Designing a minibinder for 5-formyltetrahydrofolate cyclo-ligase

The target is 5-formyltetrahydrofolate cyclo-ligase from a Gammaproteobacteria bacterium.

Target sequence: MIQISKHSLREQMQLKRRNLSMIDVSVLSKLIDKQLKADPLFNECENLGTYMAFDNEPSLSIPKNKRILLPKIHNEKLTFHLNENKFKKNKFGIEEPVNDDIFPINDIHLILIPLIAFNIDLYRIGYGGGYYDKTLEHISKISAGPKLWGIGYDFQMVDINFQDKFDIRLDKVITEKNIYV

Starting binder sequence: MEKAKKLAEELGKNPTEENIQKTAIFVLEMLFSQENIDKMKEVAAKLSEAEKKFRSRQNKGGDDSATSLAEEGKKEMIKILEEALEELKKENK

Predicted complex (target, then binder):
Amino acid sequence: MIQISKHSLREQMQLKRRNLSMIDVSVLSKLIDKQLKADPLFNECENLGTYMAFDNEPSLSIPKNKRILLPKIHNEKLTFHLNENKFKKNKFGIEEPVNDDIFPINDIHLILIPLIAFNIDLYRIGYGGGYYDKTLEHISKISAGPKLWGIGYDFQMVDINFQDKFDIRLDKVITEKNIYV
Amino acid sequence: MEKAKKLAEELGKNPTEENIQKTAIFVLEMLFSQENIDKMKEVAAKLSEAEKKFRSRQNKGGDDSATSLAEEGKKEMIKILEEALEELKKENK
Repeated sequence: MIQISKHSLREQMQLKRRNLSMIDVSVLSKLIDKQLKADPLFNECENLGTYMAFDNEPSLSIPKNKRILLPKIHNEKLTFHLNENKFKKNKFGIEEPVNDDIFPINDIHLILIPLIAFNIDLYRIGYGGGYYDKTLEHISKISAGPKLWGIGYDFQMVDINFQDKFDIRLDKVITEKNIYV
Repeated sequence: MEKAKKLAEELGKNPTEENIQKTAIFVLEMLFSQENIDKMKEVAAKLSEAEKKFRSRQNKGGDDSATSLAEEGKKEMIKILEEALEELKKENK
């Protein structure tokens, strides 16, 4: 059995994702949107946490009837803020909402979470800062919090157990080809 | 329809990278909105292969082969888009 580090997986999958053309990202994103819009839980969801796509992440088209909450980095965790279509870039070059009012995370019904890789057991590899893991560690252990759905491309699925005991487990991962539960 | 005609004219007259990309997105969105997913995937696959040729600047040390391959990729994208636009016009009669 080959022992592969999260760092190596992260580099490999980032290269594959960066090799996608703008055309690839557009088509794959539309197919993911189709999967999302066919899901009853997504359709019933009123308060939706999502992300600002960058670096060839899927660019989702969220219906306007939802209350969209976007992440902002705060003290090594994420806080979620109502989308008012006003943004500023943080020190990593990522757009964040200028709204400083923190939306209660337990009032969010569903959080869409970007990833670099994921496995069949629904663990994800992110960019390495651990922001989602730190923010959501207590929520993934209780049933009363928001549902946690990974959003990615099907090639990002790996048949490797890379997770440790501090990594959060997702409830679902949606790709352009499959829904992993 | 009217946007499709304008994009086709711009593509034929001035095939810049921007015009090619704008036209590609339009074609794919139209196919998606018509629920013609199989055709959308087909067109996207052809465009993606052609785009890889178009972006092959670093291959083979930047010799004439790499430049010729990039020009071939651009011509292929234009042809794919012109055919797709023409088919979209026929569907809108």

Every structure and outcome described here is a computed prediction, and none is an experimental measurement.

1. Problem: Would you expect A24R to help this binder engage the target? Solution: No, it is predicted to hinder engagement relative to the parent sequence, meaning the best design so far. A24, in the binder's second helix, only grazes target I23, and the mutant has no reliably modelled pose. A long, charged arginine probably fits poorly beside that hydrophobic side chain.

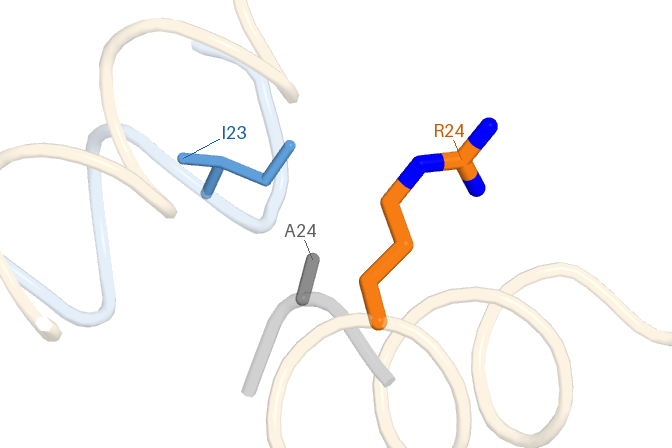
A24R near target I23, overlaid on the parent's pose, with the old side chain gray, the new one orange and target residues blue. Each close-up shows one of several predicted models, with close polar atoms joined by dashes; only those that persist from model to model count as bonds in the text.

2. Problem: Is E29Q/F32I/I37V predicted to be harmful or helpful to the complex? Solution: Harmful. In the parent sequence, binder E29 forms a salt bridge with target K30, F32 packs against the same lysine, and I37 brushes target L31. The mutant cannot be placed with confidence. Losing the charge and the aromatic ring together may leave K30 poorly held, though no substitution is tested alone.

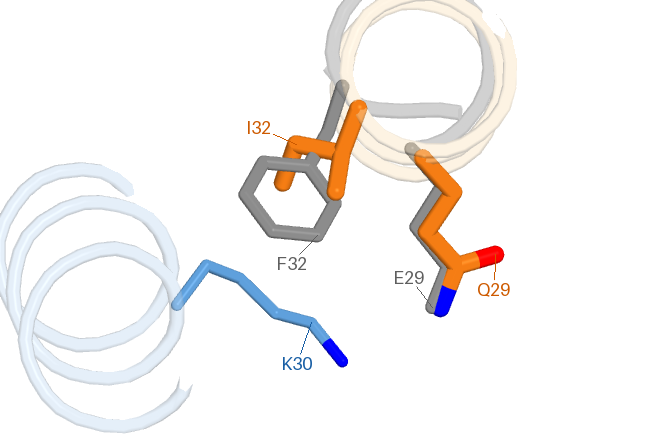
F32I and E29Q beside target K30.

3. Problem: Indicate whether F32E/M77I raises, lowers, or preserves predicted binding. Solution: It lowers it. Binder F32 rests on target K30, while M77, in the fourth helix, lies at the fringe of target I23. No dependable pose emerges. Glutamate could in principle pair with K30, but it gives up the ring that covers the lysine's hydrocarbon stem. M77I may also contribute.

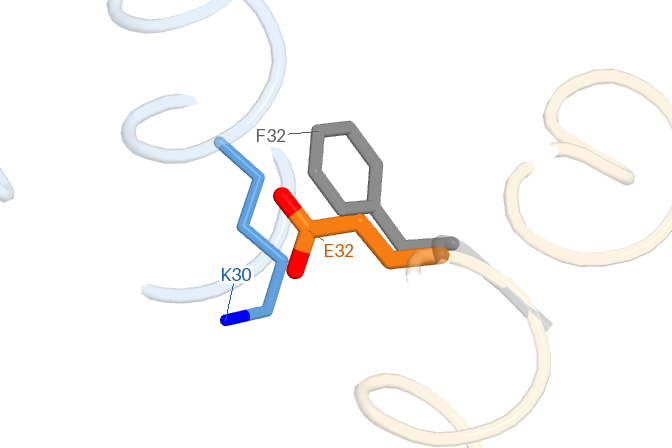
F32E with target K30, superimposed on the parent's pose.

4. Problem: Is the L28F/A44D/S48W mutant expected to bind less well than the parent sequence? Solution: Yes, less well. Binder L28 and A44, from the second and third helices, both pack on target V27, and S48 hydrogen-bonds to target D24. The mutant's placement is uncertain. Plausibly, aspartate is unwelcome against valine, and the two large rings crowd sites suited to smaller side chains.

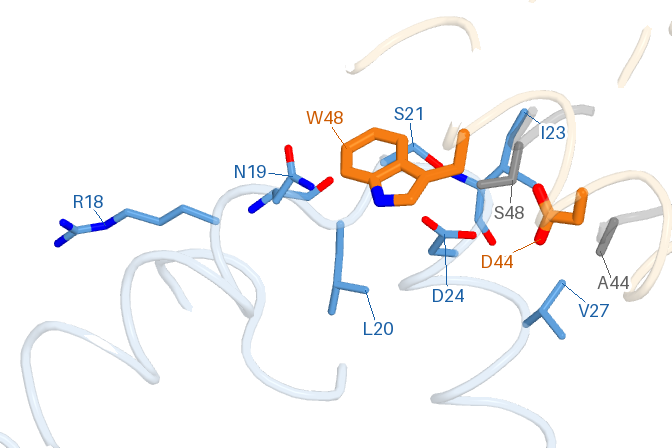
S48W and A44D, overlaid on the parent's pose, with target residues including S21, I23, D24 and V27.

5. Problem: Label A24I/L28M as a predicted gain, loss, or neutral change in binding. Solution: Loss. Binder A24 sits lightly against target I23 and L28 against target V27, but the mutant settles into no trustworthy arrangement. Both new residues are hydrophobic, so shape is a likelier problem than polarity: isoleucine adds bulk, and methionine replaces a branched side chain with a flexible one.

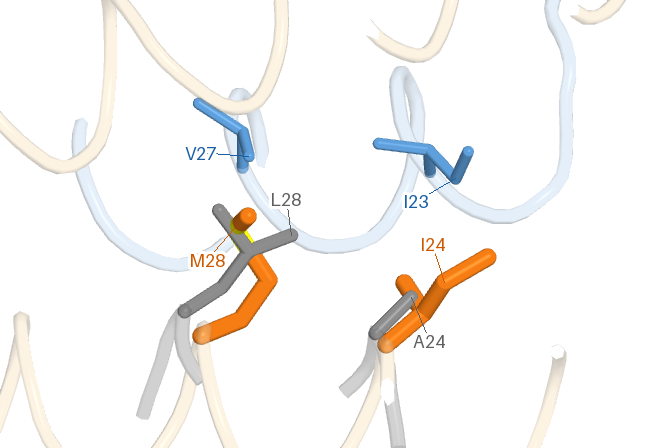
L28M and A24I with target I23 and V27.

6. Problem: Would you expect I25T/A44S/E51K to help the binder engage the target? Solution: No, it should hinder engagement in the model. Binder I25 skims target M22 and S26, A44 meets target V27, and E51 hydrogen-bonds to target S21. The mutant's binding mode is unresolved. Two hydroxyls arrive near largely nonpolar surface while position 51 reverses its charge, and any of these could be costly.

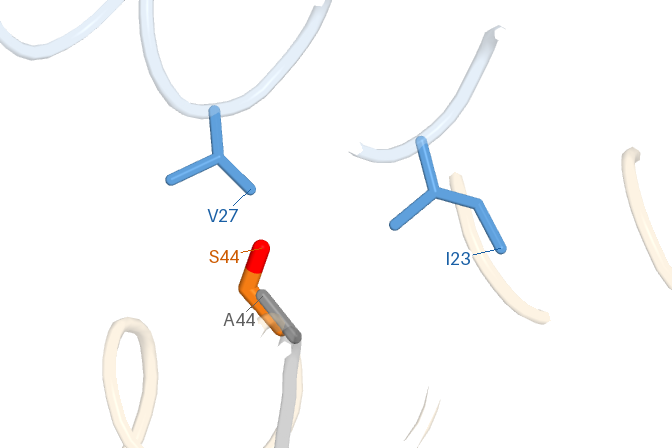
A44S near target I23 and V27, placed on the parent's pose.

7. Problem: Is M40E/E51F harmful or helpful to the modelled complex? Solution: Harmful. In the binder's third helix, M40 packs on target L31 and E51 hydrogen-bonds to target S21. No convincing pose remains. The substitutions seem mismatched at both sites, putting a charge against leucine and a nonpolar ring by serine, but their effects cannot be separated.

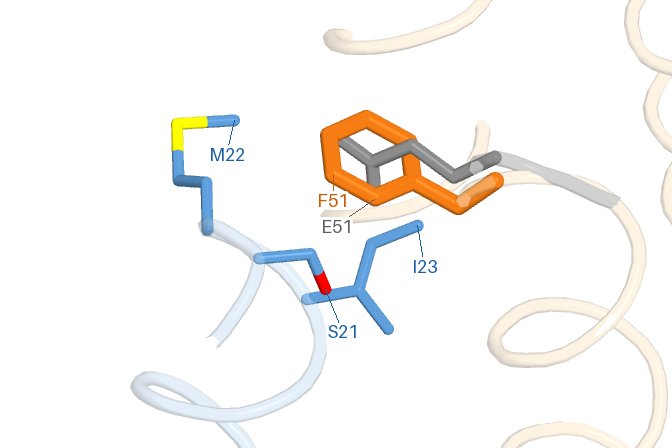
E51F laid onto the parent's pose, with target S21, M22 and I23.

8. Problem: Indicate whether Q21I/F32E/S48D raises, lowers, or preserves computed binding. Solution: It lowers it. The parent sequence has Q21 against target M22, F32 against target K30 and S48 hydrogen-bonded to target D24. The mutant is not docked with any certainty. Aspartate at 48 would probably repel D24, and the ring at 32 is gone again. Any benefit from Q21I could be masked.

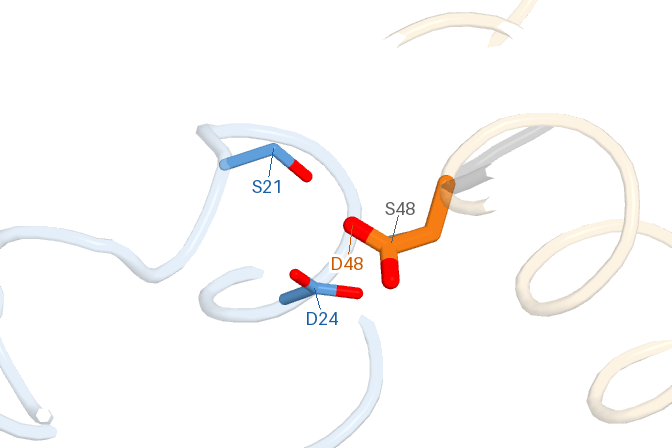
S48D with target S21 and D24, overlaid on the parent's pose.

9. Problem: Is the A44G mutant predicted to bind less well than the parent sequence? Solution: No, it is predicted to bind far better. Binder A44 packs on target V27, whereas G44 makes only glancing contact with V27 and I23. Meanwhile, binder M40 gains packing on target K30. Glycine usually destabilizes a helix, but removing the methyl group here may let the third helix seat more closely. A44G is carried forward.

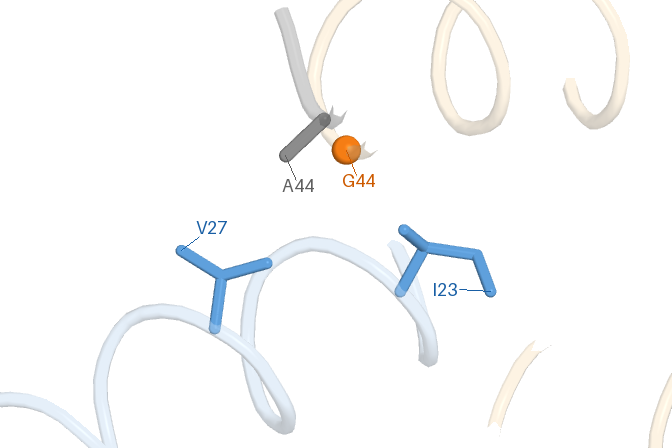
A44G facing target I23 and V27.

10. Problem: Label F32W/S48N as a gain, loss, or neutral change in predicted binding. Solution: A large loss. In the new parent sequence, F32 packs on target K30 and K34, while S48 hydrogen-bonds to target S21 and D24 and packs on I23. The mutant lacks a reliable pose. Each substitution keeps the general chemistry but adds size, suggesting that at least one site has little spare room.

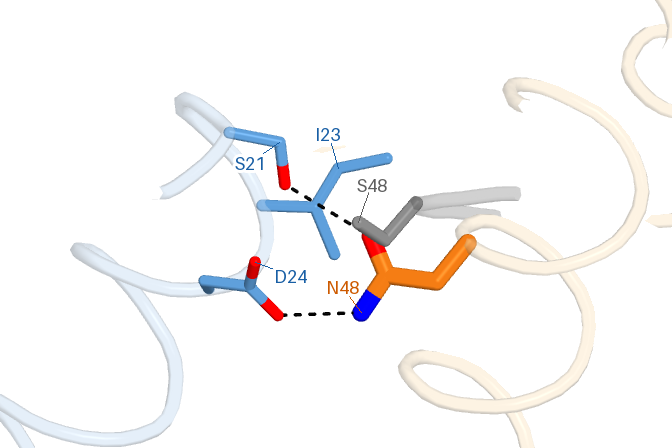
S48N among target S21, I23 and D24.

11. Problem: Would you expect L28F/F32L/E51I to help the binder engage the target? Solution: No, it is predicted to hinder engagement severely. Binder L28 lies on target V27, F32 spans target K30 and K34, and E51 now only brushes target S21, M22 and I23. The mutant's position cannot be pinned down. Phenylalanine may be too bulky at 28 and leucine too small at 32, while isoleucine removes the charge at 51.

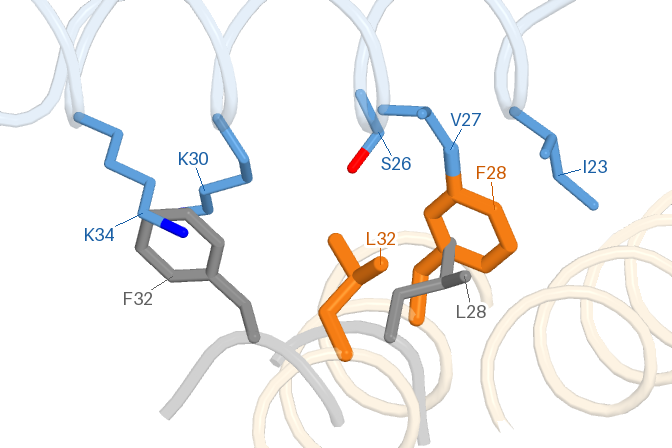
L28F and F32L with target I23, S26, V27, K30 and K34.

12. Problem: Is I25L/R55K predicted to be harmful or helpful to the complex? Solution: Helpful. Binder I25 makes only slight contact with target S26, but L25 packs on target M22. Leucine branches farther from the backbone and favors helices, which may help it reach the methionine. Neither residue at binder position 55 contacts the target steadily, so I25L is the likelier contributor, though it is not isolated. Both are carried forward.

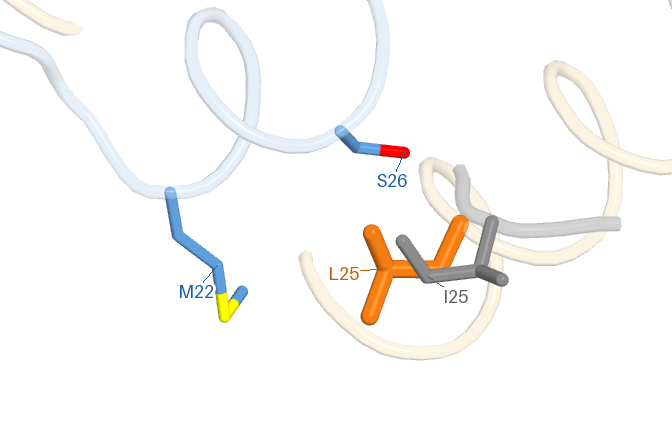
I25L with target M22 and S26.

13. Problem: Indicate whether Q58N/S68A/E82Q raises, lowers, or preserves modelled binding. Solution: It roughly preserves it. Binder position 58 lies in the third helix, and 68 and 82 lie in the fourth. None has a lasting contact with the target before or after, which probably explains why these mild changes matter so little. The parent sequence stays as it is.

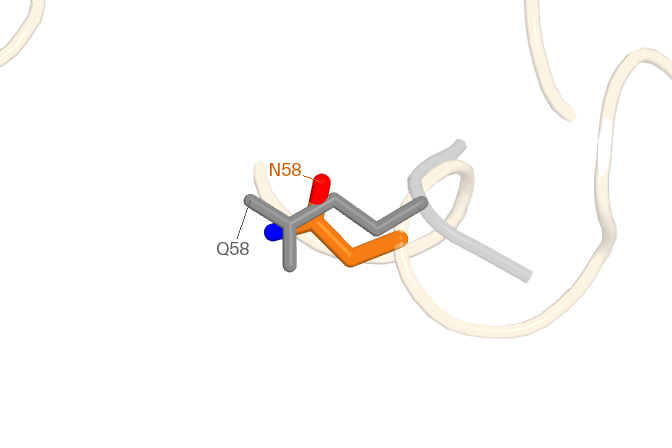
Q58N, with no target residue close enough to be drawn.

14. Problem: Is the L25V/E29K/E51D mutant expected to bind less well than the parent sequence? Solution: Yes, far less well. Binder L25 packs on target M22, E29 both packs and forms a salt bridge with target K30, and E51 hydrogen-bonds to target S21. No credible pose is found. E29K is a natural suspect because it turns attraction into repulsion, though the two shortened side chains may also fall short of their partners.

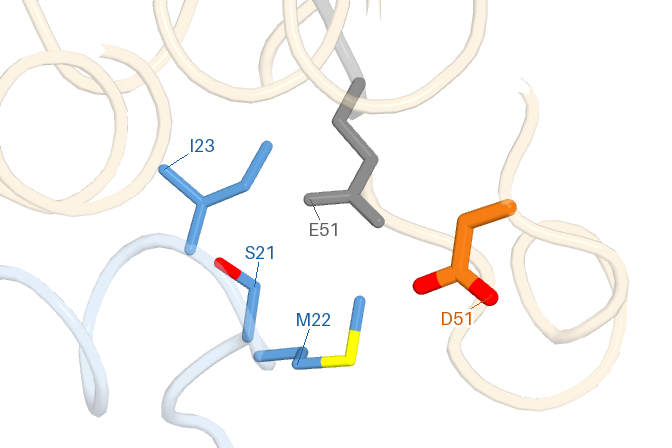
E51D near target S21, M22 and I23, superimposed on the parent's pose.

15. Problem: Label F32Q/I37Y/G44W as a predicted gain, loss, or neutral change in binding. Solution: A large loss. Binder F32 covers target K30 and K34, whereas Q32 just grazes target L31. Binder I37 packs on target K34, but Y37 finds no steady partner. Unlike the lightly touching G44, W44 packs on target D24, V27 and L28 and hydrogen-bonds to D24.

The pose shifts, however. Binder L25 trades target M22 for S26, and E51 gains packing on target S21 and a hydrogen bond to the M22 backbone. Binder L28 loses target V27, and M40 loses target K30. The tryptophan may wedge the binder out of place, so new contacts need not mean a better fit.

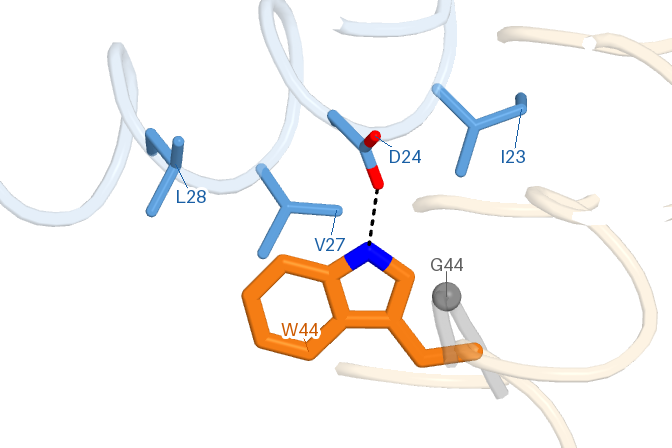
G44W with target I23, D24, V27 and L28.

16. Problem: Would you expect Q21I/L28I/E51D to help the binder engage the target? Solution: Yes, it is predicted to help. Binder I21 keeps the packing of Q21 on target M22, with a more hydrophobic side chain. Binder I28 retains target V27 and adds S26. D51 gives up the hydrogen bond to target S21 and only skims S21 and I23. Better nonpolar packing may outweigh that loss, though no single substitution can be credited. All three are carried forward, including Q21I and E51D, which appeared earlier in unfavorable combinations.

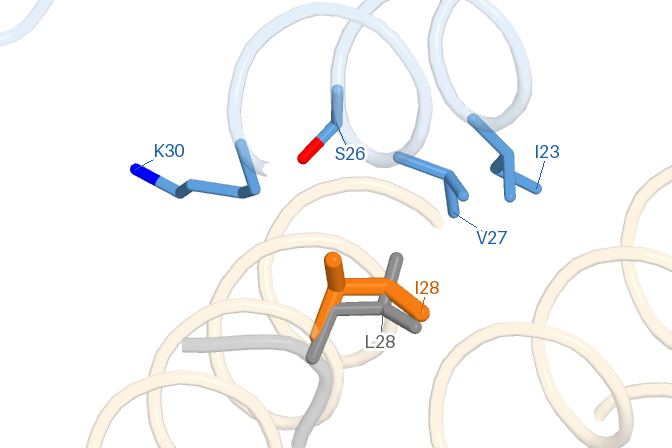
L28I with target I23, S26, V27 and K30.

17. Problem: Is F32L/K41R harmful or helpful to the predicted complex? Solution: Harmful. Binder L32 keeps target K30 but loses K34, while R41 packs on target L31 just as K41 does. Binder E35 gains a salt bridge with target K34, and I37 gains packing on L31. However, binder L25 loses target M22, I28 loses S26, and M40 loses K30. The smaller residue at 32 may unsettle packing along the interface, although K41R could share responsibility.

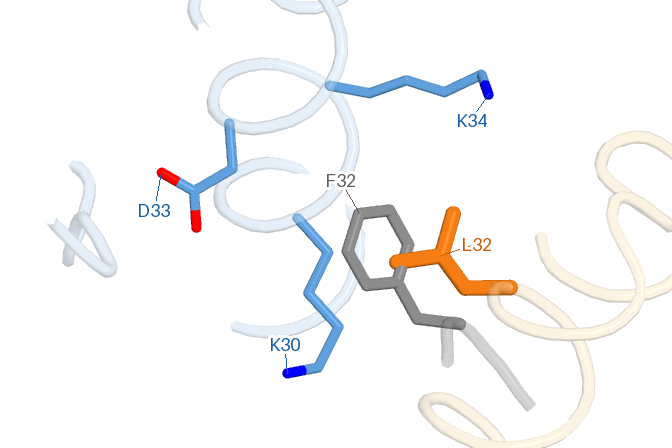
F32L beside target K30, D33 and K34.

The best design overall is mutant 16, which carries Q21I/I25L/L28I/A44G/E51D/R55K. It has a confidently modelled interface and is predicted to bind far better than the starting design.

Final binder sequence: MEKAKKLAEELGKNPTEENIIKTALFVIEMLFSQENIDKMKEVGAKLSEADKKFKSRQNKGGDDSATSLAEEGKKEMIKILEEALEELKKENK

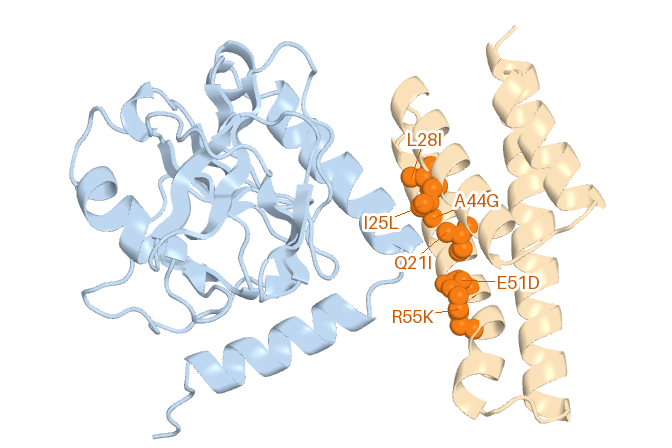
The whole final complex, with the target pale blue, the binder pale orange and side chains that differ from the start as orange spheres.

The predictions favor a binder that lays its second and third helices against the target's helical stretch from M22 to K34 and the adjoining loop residue S21. Nonpolar side chains of moderate size carry much of the interface: binder I21 and L25 on target M22, A24 and L47 on target I23, and I28 on target S26 and V27. Glycine at binder position 44, opposite target V27, is the one improvement traced to a single substitution.

The target's lysines appear to want packing as well as charge. Binder F32 covers target K30 and K34, I37 meets K34, and M40 bridges K30 and L31, with binder K41 also resting on L31. The favored polar partners are an acidic E29 for target K30 and a small, neutral S48 that hydrogen-bonds to target S21 and D24. The hydrogen bond from binder position 51 seems dispensable.

The predictions disfavor larger side chains at binder positions 24, 44 and 48, phenylalanine or methionine at 28, loss of the acid at 29, a charge at 40, and every replacement tried for F32. Apart from A24R, these cautions rest on mutants with several substitutions, so each is an inference.